The target was a hemerythrin-like domain-containing protein from a Myxococcales bacterium.

Target sequence: MGEVRDRVLAMHRELRCELAEVQRWARGAAVAPAEVPELRARLRALLLDFRVVLDAEEELLAPVLLGLDDWGPLRVLELHEQHEVQRGLVESILVRAANMGSAHALTVETDRLMLGLFRQGEEGNLREALLHDDLVLVDQSSG

Starting nanobody, numbered sequentially along the chain: EVQLVESGGGVVQPGGSLRLSCVASRITIDENPMAWYRQTPGNQRDWLATIGVLLPDSYADSVKGRFTVSRDNAKNTVYLQMNSLRPEDTALYYCRDYDEDYWGQGTLVTVSS

In silico complex, binder last:
């Protein structure tokens, strides 16, 4: 239970760090035209790794959520629905970015990814699942 | 057409080891996240391990410490090293590519005395 939580949190932390690094690079005033292919490749790698995180999140958390209480199926449905929204965002950015030739265009896509993934909805669902896990394991209920 | 071909499966005694390979053709996988899954009859595919591009490799709890993933980009291949095999590891093993979401046909591992 706690090990699943720690793994999911670690994956999100690594993904956030990589996204921030890509965003910082794309926004840099010194991005030369020769660097654009490498920046595009880094964004692609980040998007593909995000697909891994989305699949892992569902695969690791769903059995845990189903086993916690009678509300498990609803929590799994909500996780899946958020997963599908985020997969759609990732797919749309992959398609648009594939042939971009400018750092500015890639900056727009990197910013869209940051806003779509870390604004509130995704982290809210993950935080809810992880807090439920913590409450089960470390709950100090008034007893 | 794109193909992922798993190999290296077979029959092994409990406690034994096997090394599975997944060779890709018609795509280059060196910049793609890859994963290994397994499936027993009547069940969904279970995720086992992932080889990330930017993210570190990761493992399901049931195989952590016993299985290791790696890649050899020169051979366009990913591997699953399986040690300390148990009867419950008996399954059809698949590799997966996360770029176009391709899957192999699987290689069978049987762990029995």
């Amino acid at each position: 239970m706690g090990e699943v939580r720690d793994r999911v949190l670690a994956m999100h932390r690594e993904l956030r760090c990589e996204l921030a690094e890509v965003q910082r690079w794309a926004r840099g005033a010194a991005v030369a035209p020769a660097e654009v292919p490498e920046l595009r490749a880094r964004l692609r790698a980040l998007l593909l790794d995000f697909r891994v995180v989305l699949d892992a999140e569902e695969e690791l958390l769903a059995p845990v959520l189903l086993g916690l209480d009678d509300w498990g199926p609803l929590r799994v449905l909500e996780l899946h629905e958020q997963h599908e929204v985020q997969r759609g965002l990732v797919e749309s950015i992959l398609v648009r970015a594939a042939n971009m030739g400018s750092a500015h265009a890639l900056t727009v896509e990197t910013d869209r990814l940051m806003l779509g993934l870390f604004r509130q909805g995704e982290e809210g669902n993950l935080r809810e699942a992880l807090l439920h896990d913590d409450l089960v394991l470390v709950d100090q209920s008034s007893g | 057409e794109v193909q992922l071909v798993e190999s290296g499966g077979g029959v092994v005694q409990p406690g034994g080891s096997l090394r599975l390979s997944c060779v890709a053709s018609r795509i280059t996988i060196d910049e793609n996240p890859m994963a290994w899954y397994r499936q027993t009859p009547g069940n969904q595919r279970d995720w086992l391990a992932t080889i990330g591009v930017l993210l570190p490799d990761s493992y399901a709890d049931s195989v952590k410490g016993r299985f290791t993933v790696s890649r050899d980009n020169a051979k366009n291949t990913v591997y699953l090293q399986m040690n300390s095999l148990r009867p419950e590891d008996t399954a059809l093993y698949y590799c997966r590519d996360y770029d176009e979401d391709y899957w192999g046909q699987g290689t069978l591992v049987t762990v029995s005395s």

All structures and binding changes here were predicted by computation, not observed in an experiment.

## Mutant 1: N32A/P56S

In the starting binder, Asn32 of CDR1 hydrogen-bonded to target Arg44, and Pro56 of CDR2 rested against target Glu14. N32A/P56S came out ahead of the starting sequence in predicted binding and became the parent sequence.

Ser56 made both side-chain and backbone hydrogen bonds with Glu14, while Ala32 only grazed target Leu48. Binder Glu31 lost its backbone bond with Arg44, but binder Trp47, Leu55 and Tyr98 gained interactions with target Ala56, Glu18 and Asp55, respectively. Serine can donate hydrogen bonds to a carboxylate where proline cannot, a plausible benefit, although neither replacement was tested alone.

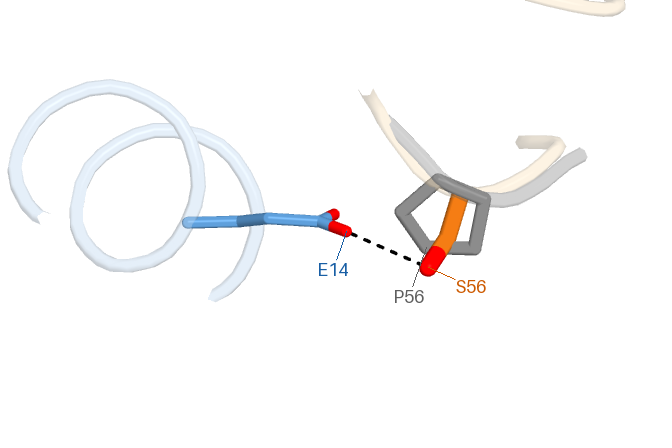
P56S beside target Glu14, with the old side chain in gray, the new one in orange and the target residue in blue. Only one of the repeated predictions is pictured each time, with dashes for its possible hydrogen bonds; the text counts only contacts that most of the models share.

## Mutant 2: V53L/L55R

In CDR2, Val53 lay against target Ala45, and Leu55 against target Glu14, Leu15, Glu18 and Asp49; both made backbone hydrogen bonds with Asp49. Binding was modelled for V53L/L55R, and the result was a large loss relative to the parent sequence.

No reliable binding pose emerged. Arginine might have seemed suited to these acidic neighbours, but the site may have needed leucine's compact nonpolar shape. The larger residue at 53 could also have interfered.

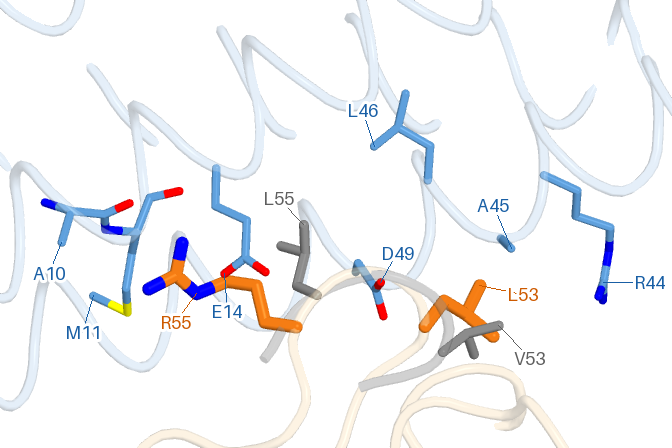
V53L/L55R laid onto the parent pose, near target Met11, Glu14, Ala45 and Asp49.

## Mutant 3: L55G/Y98M

Binder Leu55 sat among target Glu14, Leu15, Glu18 and Asp49. Tyr98 of CDR3 covered target Arg51, Val52 and Asp55, with a hydrogen bond to Asp55 and a backbone bond with Arg51. Predicted affinity for L55G/Y98M was far lower than for the parent sequence.

The binder could not be placed with confidence. Glycine removed a packing side chain and methionine removed a ring and hydroxyl, so two loops may have lost support together.

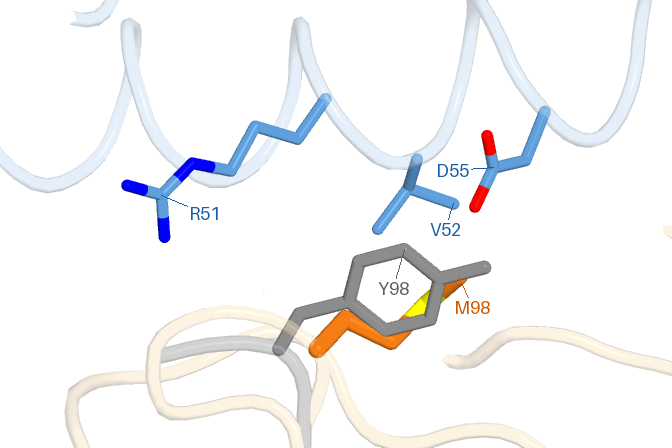
Y98M superimposed on the parent pose, with target Arg51, Val52 and Asp55.

## Mutant 4: S58T/Y98H

Ser58 of CDR2 only brushed target Met11, whereas binder Tyr98 engaged target Arg51, Val52 and Asp55. With S58T/Y98H made, binding was predicted to be poorer than that of the parent sequence.

The binder took a different pose, with Thr58 against target Ala45, and His98 touching target Glu21 and hydrogen-bonding to Glu18. Losing the tyrosine contacts may have released the earlier arrangement, though the threonine's share was unknown.

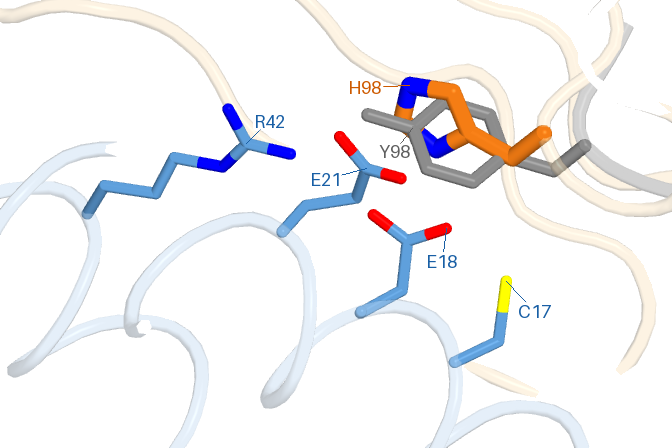
Y98H near target Cys17, Glu18, Glu21 and Arg42, with the parent binder laid onto the mutant's pose.

## Mutant 5: P33T/L54R

Pro33 of CDR1 rested on target Leu48, Asp49 and Val52. Leu54 of CDR2 contacted target Glu18, Arg42, Ala45 and Leu46 and made a backbone bond with Asp49. For P33T/L54R, computed affinity fell sharply relative to the parent sequence.

There was no dependable pose to inspect. Both replacements brought polar groups to partly nonpolar surfaces, and the new arginine may also have been repelled by target Arg42.

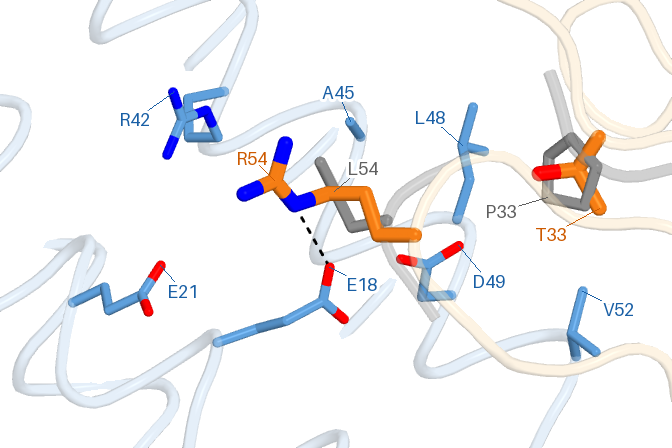
P33T/L54R with target Glu18, Arg42, Ala45, Leu48, Asp49 and Val52.

## Mutant 6: L54E/L55G

Binder Leu54 and Leu55 reached target Leu46 and Leu15, respectively, and each made a backbone bond with target Asp49. Once L54E/L55G was introduced, binding was expected to decrease greatly relative to the parent sequence.

The prediction settled on no trustworthy pose. Removing both leucines probably stripped the loop of much of its hydrophobic packing, while adding a negative charge near target Glu18 and Asp49.

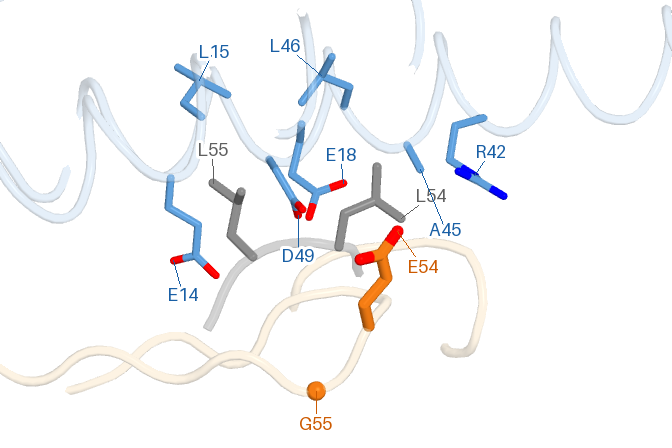
L54E/L55G laid onto the parent pose, among target Glu14, Leu15, Glu18, Leu46 and Asp49.

## Mutant 7: S56H/Y59W

In CDR2, Ser56 hydrogen-bonded to target Glu14, and Tyr59 lightly touched target Arg7 and Leu60. When modelled, S56H/Y59W came out behind the parent sequence.

His56 kept both kinds of hydrogen bond with Glu14 and added packing against it, and Trp59 gained a backbone bond with Arg7. These contacts did not explain the loss; a fuller-looking interface was no guarantee of a better design.

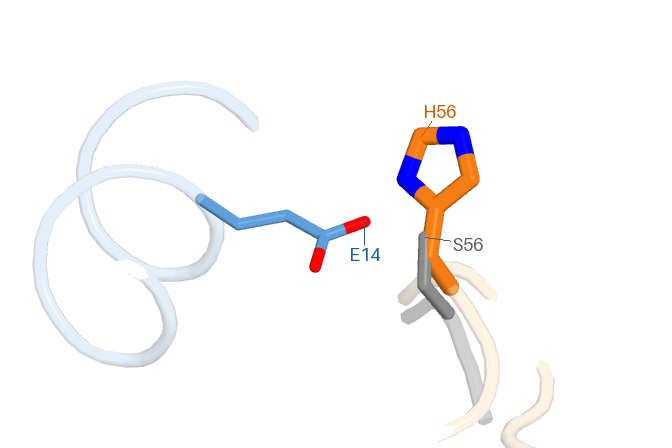
S56H beside target Glu14.

## Mutant 8: A32S/Y98N

Binder Ala32 made marginal contact with target Leu48, and Tyr98 lay across target Arg51, Val52 and Asp55. The binding prediction for A32S/Y98N gave a loss relative to the parent sequence.

In an altered pose, Ser32 had no stable partner, while Asn98 hydrogen-bonded to target Glu18 and touched Glu21. Asparagine was probably too short and polar to reproduce tyrosine's contacts, although its effect was not separated from the serine's.

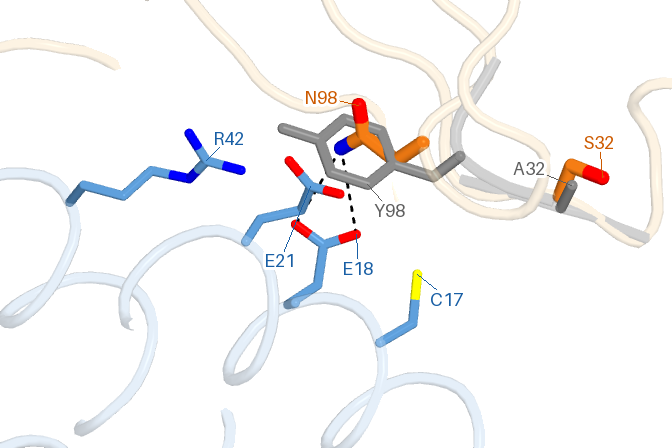
A32S/Y98N with target Cys17, Glu18, Glu21 and Arg42, the parent binder overlaid on the mutant's pose.

## Mutant 9: R96K/Y98I

Both CDR3 residues held target Asp55, Arg96 through a salt bridge and Tyr98 through a hydrogen bond and packing. Modelled affinity for R96K/Y98I was lower than for the parent sequence.

The binder shifted. Lys96 paired with target Glu21 but lay near the like charge of Arg24, and Ile98 met target Cys17 and Glu21. Keeping a positive charge at 96 was apparently not enough to hold CDR3 at Asp55.

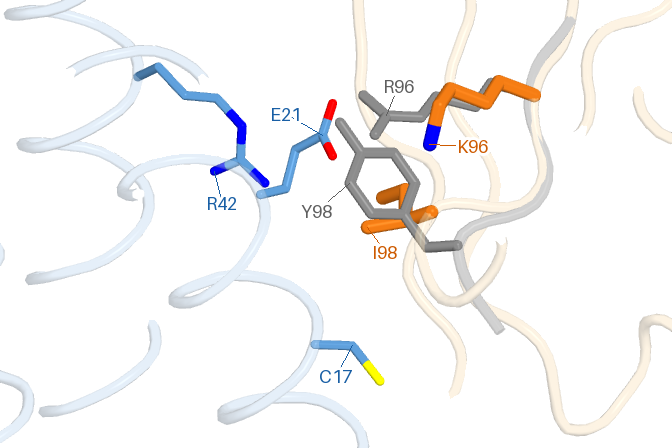
R96K/Y98I with target Cys17, Glu21 and Arg42, the parent binder laid onto the mutant's pose.

## Mutant 10: R96H/Y98R

These replacements again removed binder Arg96 and Tyr98, the partners of target Asp55. With R96H/Y98R in place, binding was expected to be weaker than that of the parent sequence.

The pose changed, leaving His96 scarcely in contact with target Glu21. Arg98 formed a salt bridge with that glutamate but also approached target Arg42. The new ion pair seemingly did not repay the nearby repulsion and the lost Asp55 contacts.

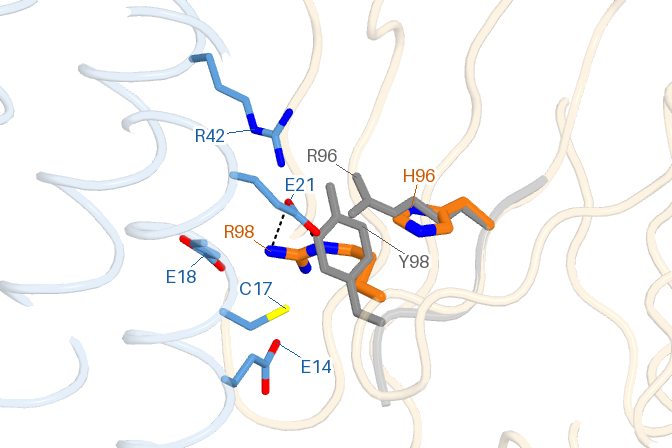
R96H/Y98R near target Glu18, Glu21 and Arg42, with the parent binder superimposed on the mutant's pose.

## Mutant 11: Y98F

This single replacement kept the ring of binder Tyr98, which lay on target Arg51 and Val52, and removed the hydroxyl available to target Asp55. For Y98F, predicted affinity dropped steeply relative to the parent sequence.

Phe98 lay against target Cys17, Glu18 and Glu21 in a different pose. Because only the hydroxyl had changed, its hydrogen bond probably helped fix the binder's orientation in this sequence background.

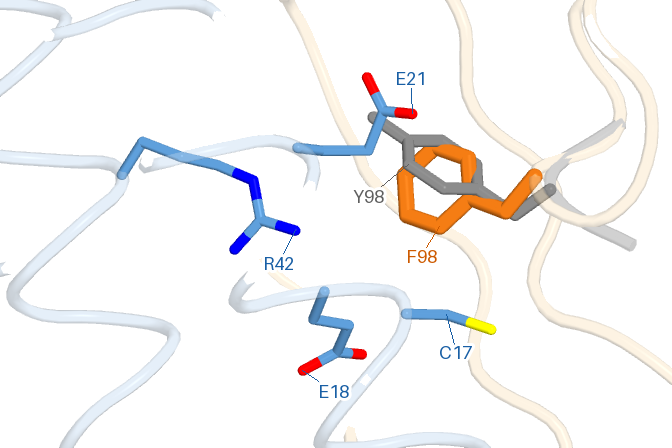
Y98F with target Cys17, Glu18, Glu21 and Arg42, the parent binder laid onto the mutant's pose.

## Mutant 12: L54D/L55V

Binder Leu54 covered the target patch around Ala45 and Leu46, and Leu55 the patch around Glu14 and Leu15. Once L54D/L55V was made, binding was expected to fall far below that of the parent sequence.

No convincing pose was found. Aspartate would have put a charge on a partly nonpolar surface flanked by target Glu18 and Asp49, and valine may have lacked leucine's reach.

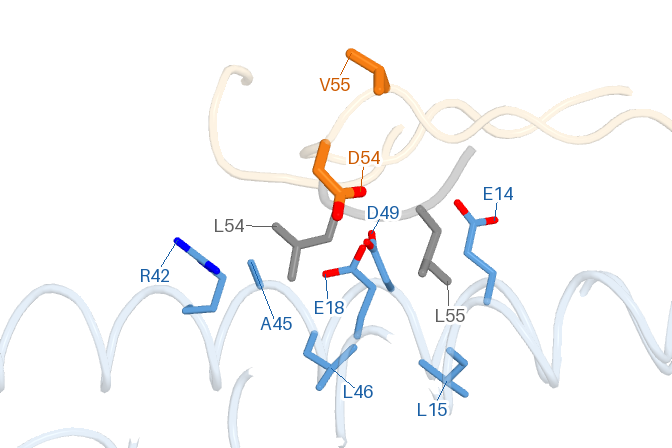
L54D/L55V placed on the parent pose, with target Glu14, Leu15, Glu18, Ala45, Leu46 and Asp49.

## Mutant 13: D30S

Asp30 of CDR1 had no persistent contact with the target. In the prediction, D30S came out ahead of the parent sequence, and it was carried forward alongside N32A/P56S.

Ser30 had no persistent contact either, so the interface did not explain the gain. A change in loop preference or overall charge was possible but unproven.

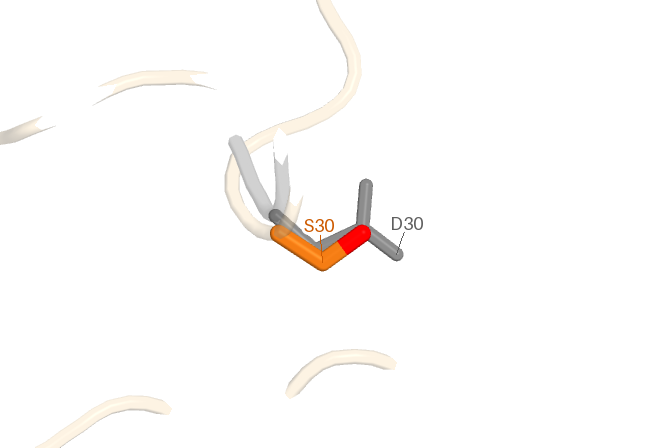
D30S, with no target residue near enough to be drawn.

## Mutant 14: L54P/S56N

Binder Leu54 combined packing around target Ala45 and Leu46 with a backbone bond to Asp49, while Ser56 bonded to target Glu14. Binding was computed for L54P/S56N, and the result was a heavy loss against the parent sequence.

The binder's placement was too uncertain to assign contacts. Proline lacks an amide hydrogen and constrains the backbone, so it may have disrupted the loop's bonding to Asp49. An effect of Asn56 could not be excluded.

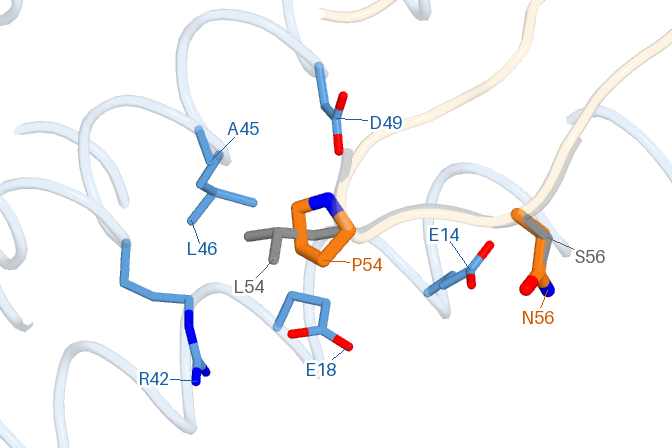
L54P/S56N laid onto the parent pose, near target Glu14, Ala45, Leu46 and Asp49.

## Mutant 15: G52L/Y98L

Gly52 of CDR2 hardly reached target Asp49, and binder Tyr98 still engaged target Arg51, Val52 and Asp55. Predicted affinity for G52L/Y98L was higher than for the parent sequence, and both replacements were kept.

Binder Leu52 now pressed against target Asp49 and Val52. Leu98 gave up Asp55 but retained the backbone bond with Arg51 and the contact with Val52. Binder Pro33 lost its contact with Asp49, and framework Trp47 those with target Ala56 and Glu59. The added packing at binder position 52 may have made the tyrosine's hydrogen bond dispensable, but neither leucine was tested alone.

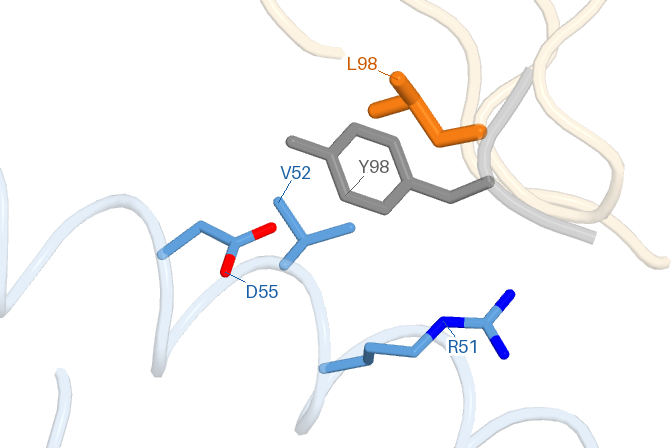
Y98L with target Arg51, Val52 and Asp55.

## Mutant 16: L55V/L98F

Binder Leu55 contacted target Glu14, Leu15, Glu18 and Asp49, and Leu98 rested on target Val52. With L55V/L98F made, binding was predicted to be much poorer than that of the parent sequence.

Val55 kept Glu14, Leu15 and the backbone bond with Asp49, but no longer packed against Glu18 or Asp49. Phe98 made the same contacts as leucine. Elsewhere, binder Thr50 met target Val52, and binder Lys64 paired with target Glu3. The shorter side chain at 55 was a plausible cause, though the bulkier ring at 98 may have contributed.

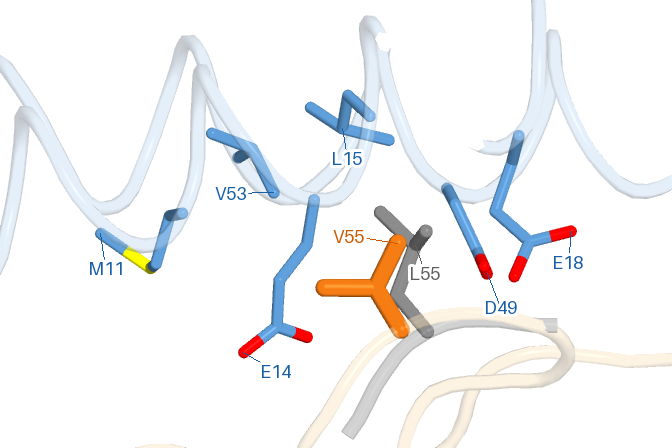
L55V among target Met11, Glu14, Leu15, Glu18, Asp49 and Val53.

## Mutant 17: E31T/L54N

Glu31 of CDR1 skimmed target Arg44 and Leu48, while binder Leu54 lay on target Arg42, Ala45 and Leu46. For E31T/L54N, modelled affinity fell relative to the parent sequence.

Thr31 remained peripheral. Asn54 preserved the backbone bond with target Asp49 but exchanged leucine's packing partners for target Glu18. This suggested that the backbone bond could not stand in for a nonpolar side chain, with the caveat that position 31 had also changed.

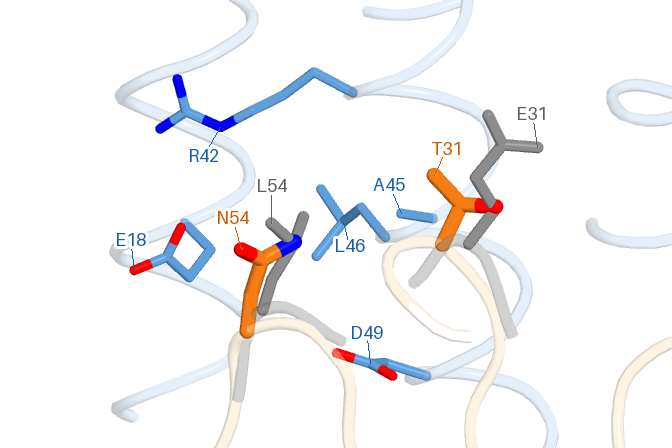
E31T/L54N with target Glu18, Arg42, Ala45, Leu46 and Asp49.

## Mutant 18: P33S/D99E

Binder Pro33 sat on target Leu48 and Val52. Asp99 of CDR3 formed salt bridges with target Arg44 and Arg51, touched Leu48 and made a backbone bond with Arg51. Once P33S/D99E was introduced, binding was expected to decrease sharply relative to the parent sequence.

Ser33 kept only Val52, and Glu99 only the Arg51 salt bridge. Binder Leu98 lost its hold on Arg51 and Val52, and binder Leu52 lost target Asp49. New contacts from binder Glu31, Trp47 and Asp61 did not compensate. The longer acid, the loss of proline's rigid ring, or both had probably loosened the fit around Leu48.

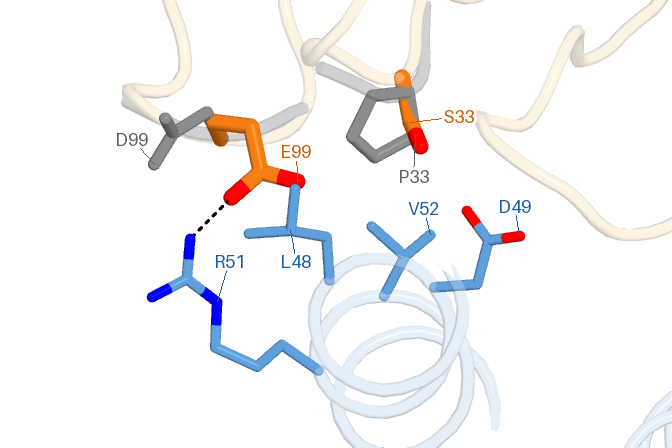
P33S/D99E with target Leu48, Asp49, Arg51 and Val52, the parent binder laid onto the mutant's pose.

## Final design and target preferences

The best design overall carried D30S/N32A/G52L/P56S/Y98L, accumulated from mutants 1, 13 and 15. Its predicted binding was far better than that of the starting nanobody, and its interface was modelled with confidence.

Final sequence: EVQLVESGGGVVQPGGSLRLSCVASRITISEAPMAWYRQTPGNQRDWLATILVLLSDSYADSVKGRFTVSRDNAKNTVYLQMNSLRPEDTALYYCRDLDEDYWGQGTLVTVSS

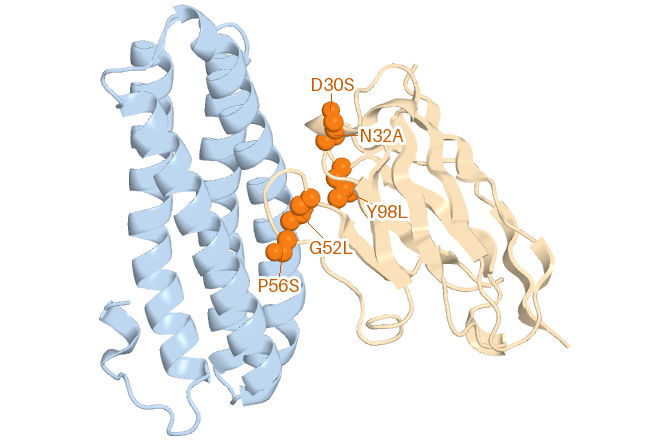
The whole final complex, with the target in pale blue, the binder in pale orange and the side chains that differ from the start as orange spheres.

The predictions favored a hydrophobic CDR2 stretch, Leu52, Val53, Leu54 and Leu55, spread across the target's helices, with positions 53 to 55 making backbone hydrogen bonds with target Asp49. Next to it they favored a small hydrogen-bond donor, Ser56, facing target Glu14. The rest of the interface depended on rigid, nonpolar Pro33 over target Leu48 and Val52, Leu98 on target Val52, and the short acidic Asp99 between target Arg44 and Arg51. Away from the contacts, serine was preferred to aspartate at binder position 30.

The predictions disfavored every mutant that replaced binder Leu54 or Leu55, whether with a charged, polar, shorter or backbone-constraining residue, although each of those mutants carried two replacements. Bulkier residues at 56 and 59 together were also disfavored, as was P33S/D99E. Position 98 depended on context: with Gly52 in the binder, every mutant lacking Tyr98 changed or lost the pose, whereas leucines at both 52 and 98 kept it and improved predicted binding.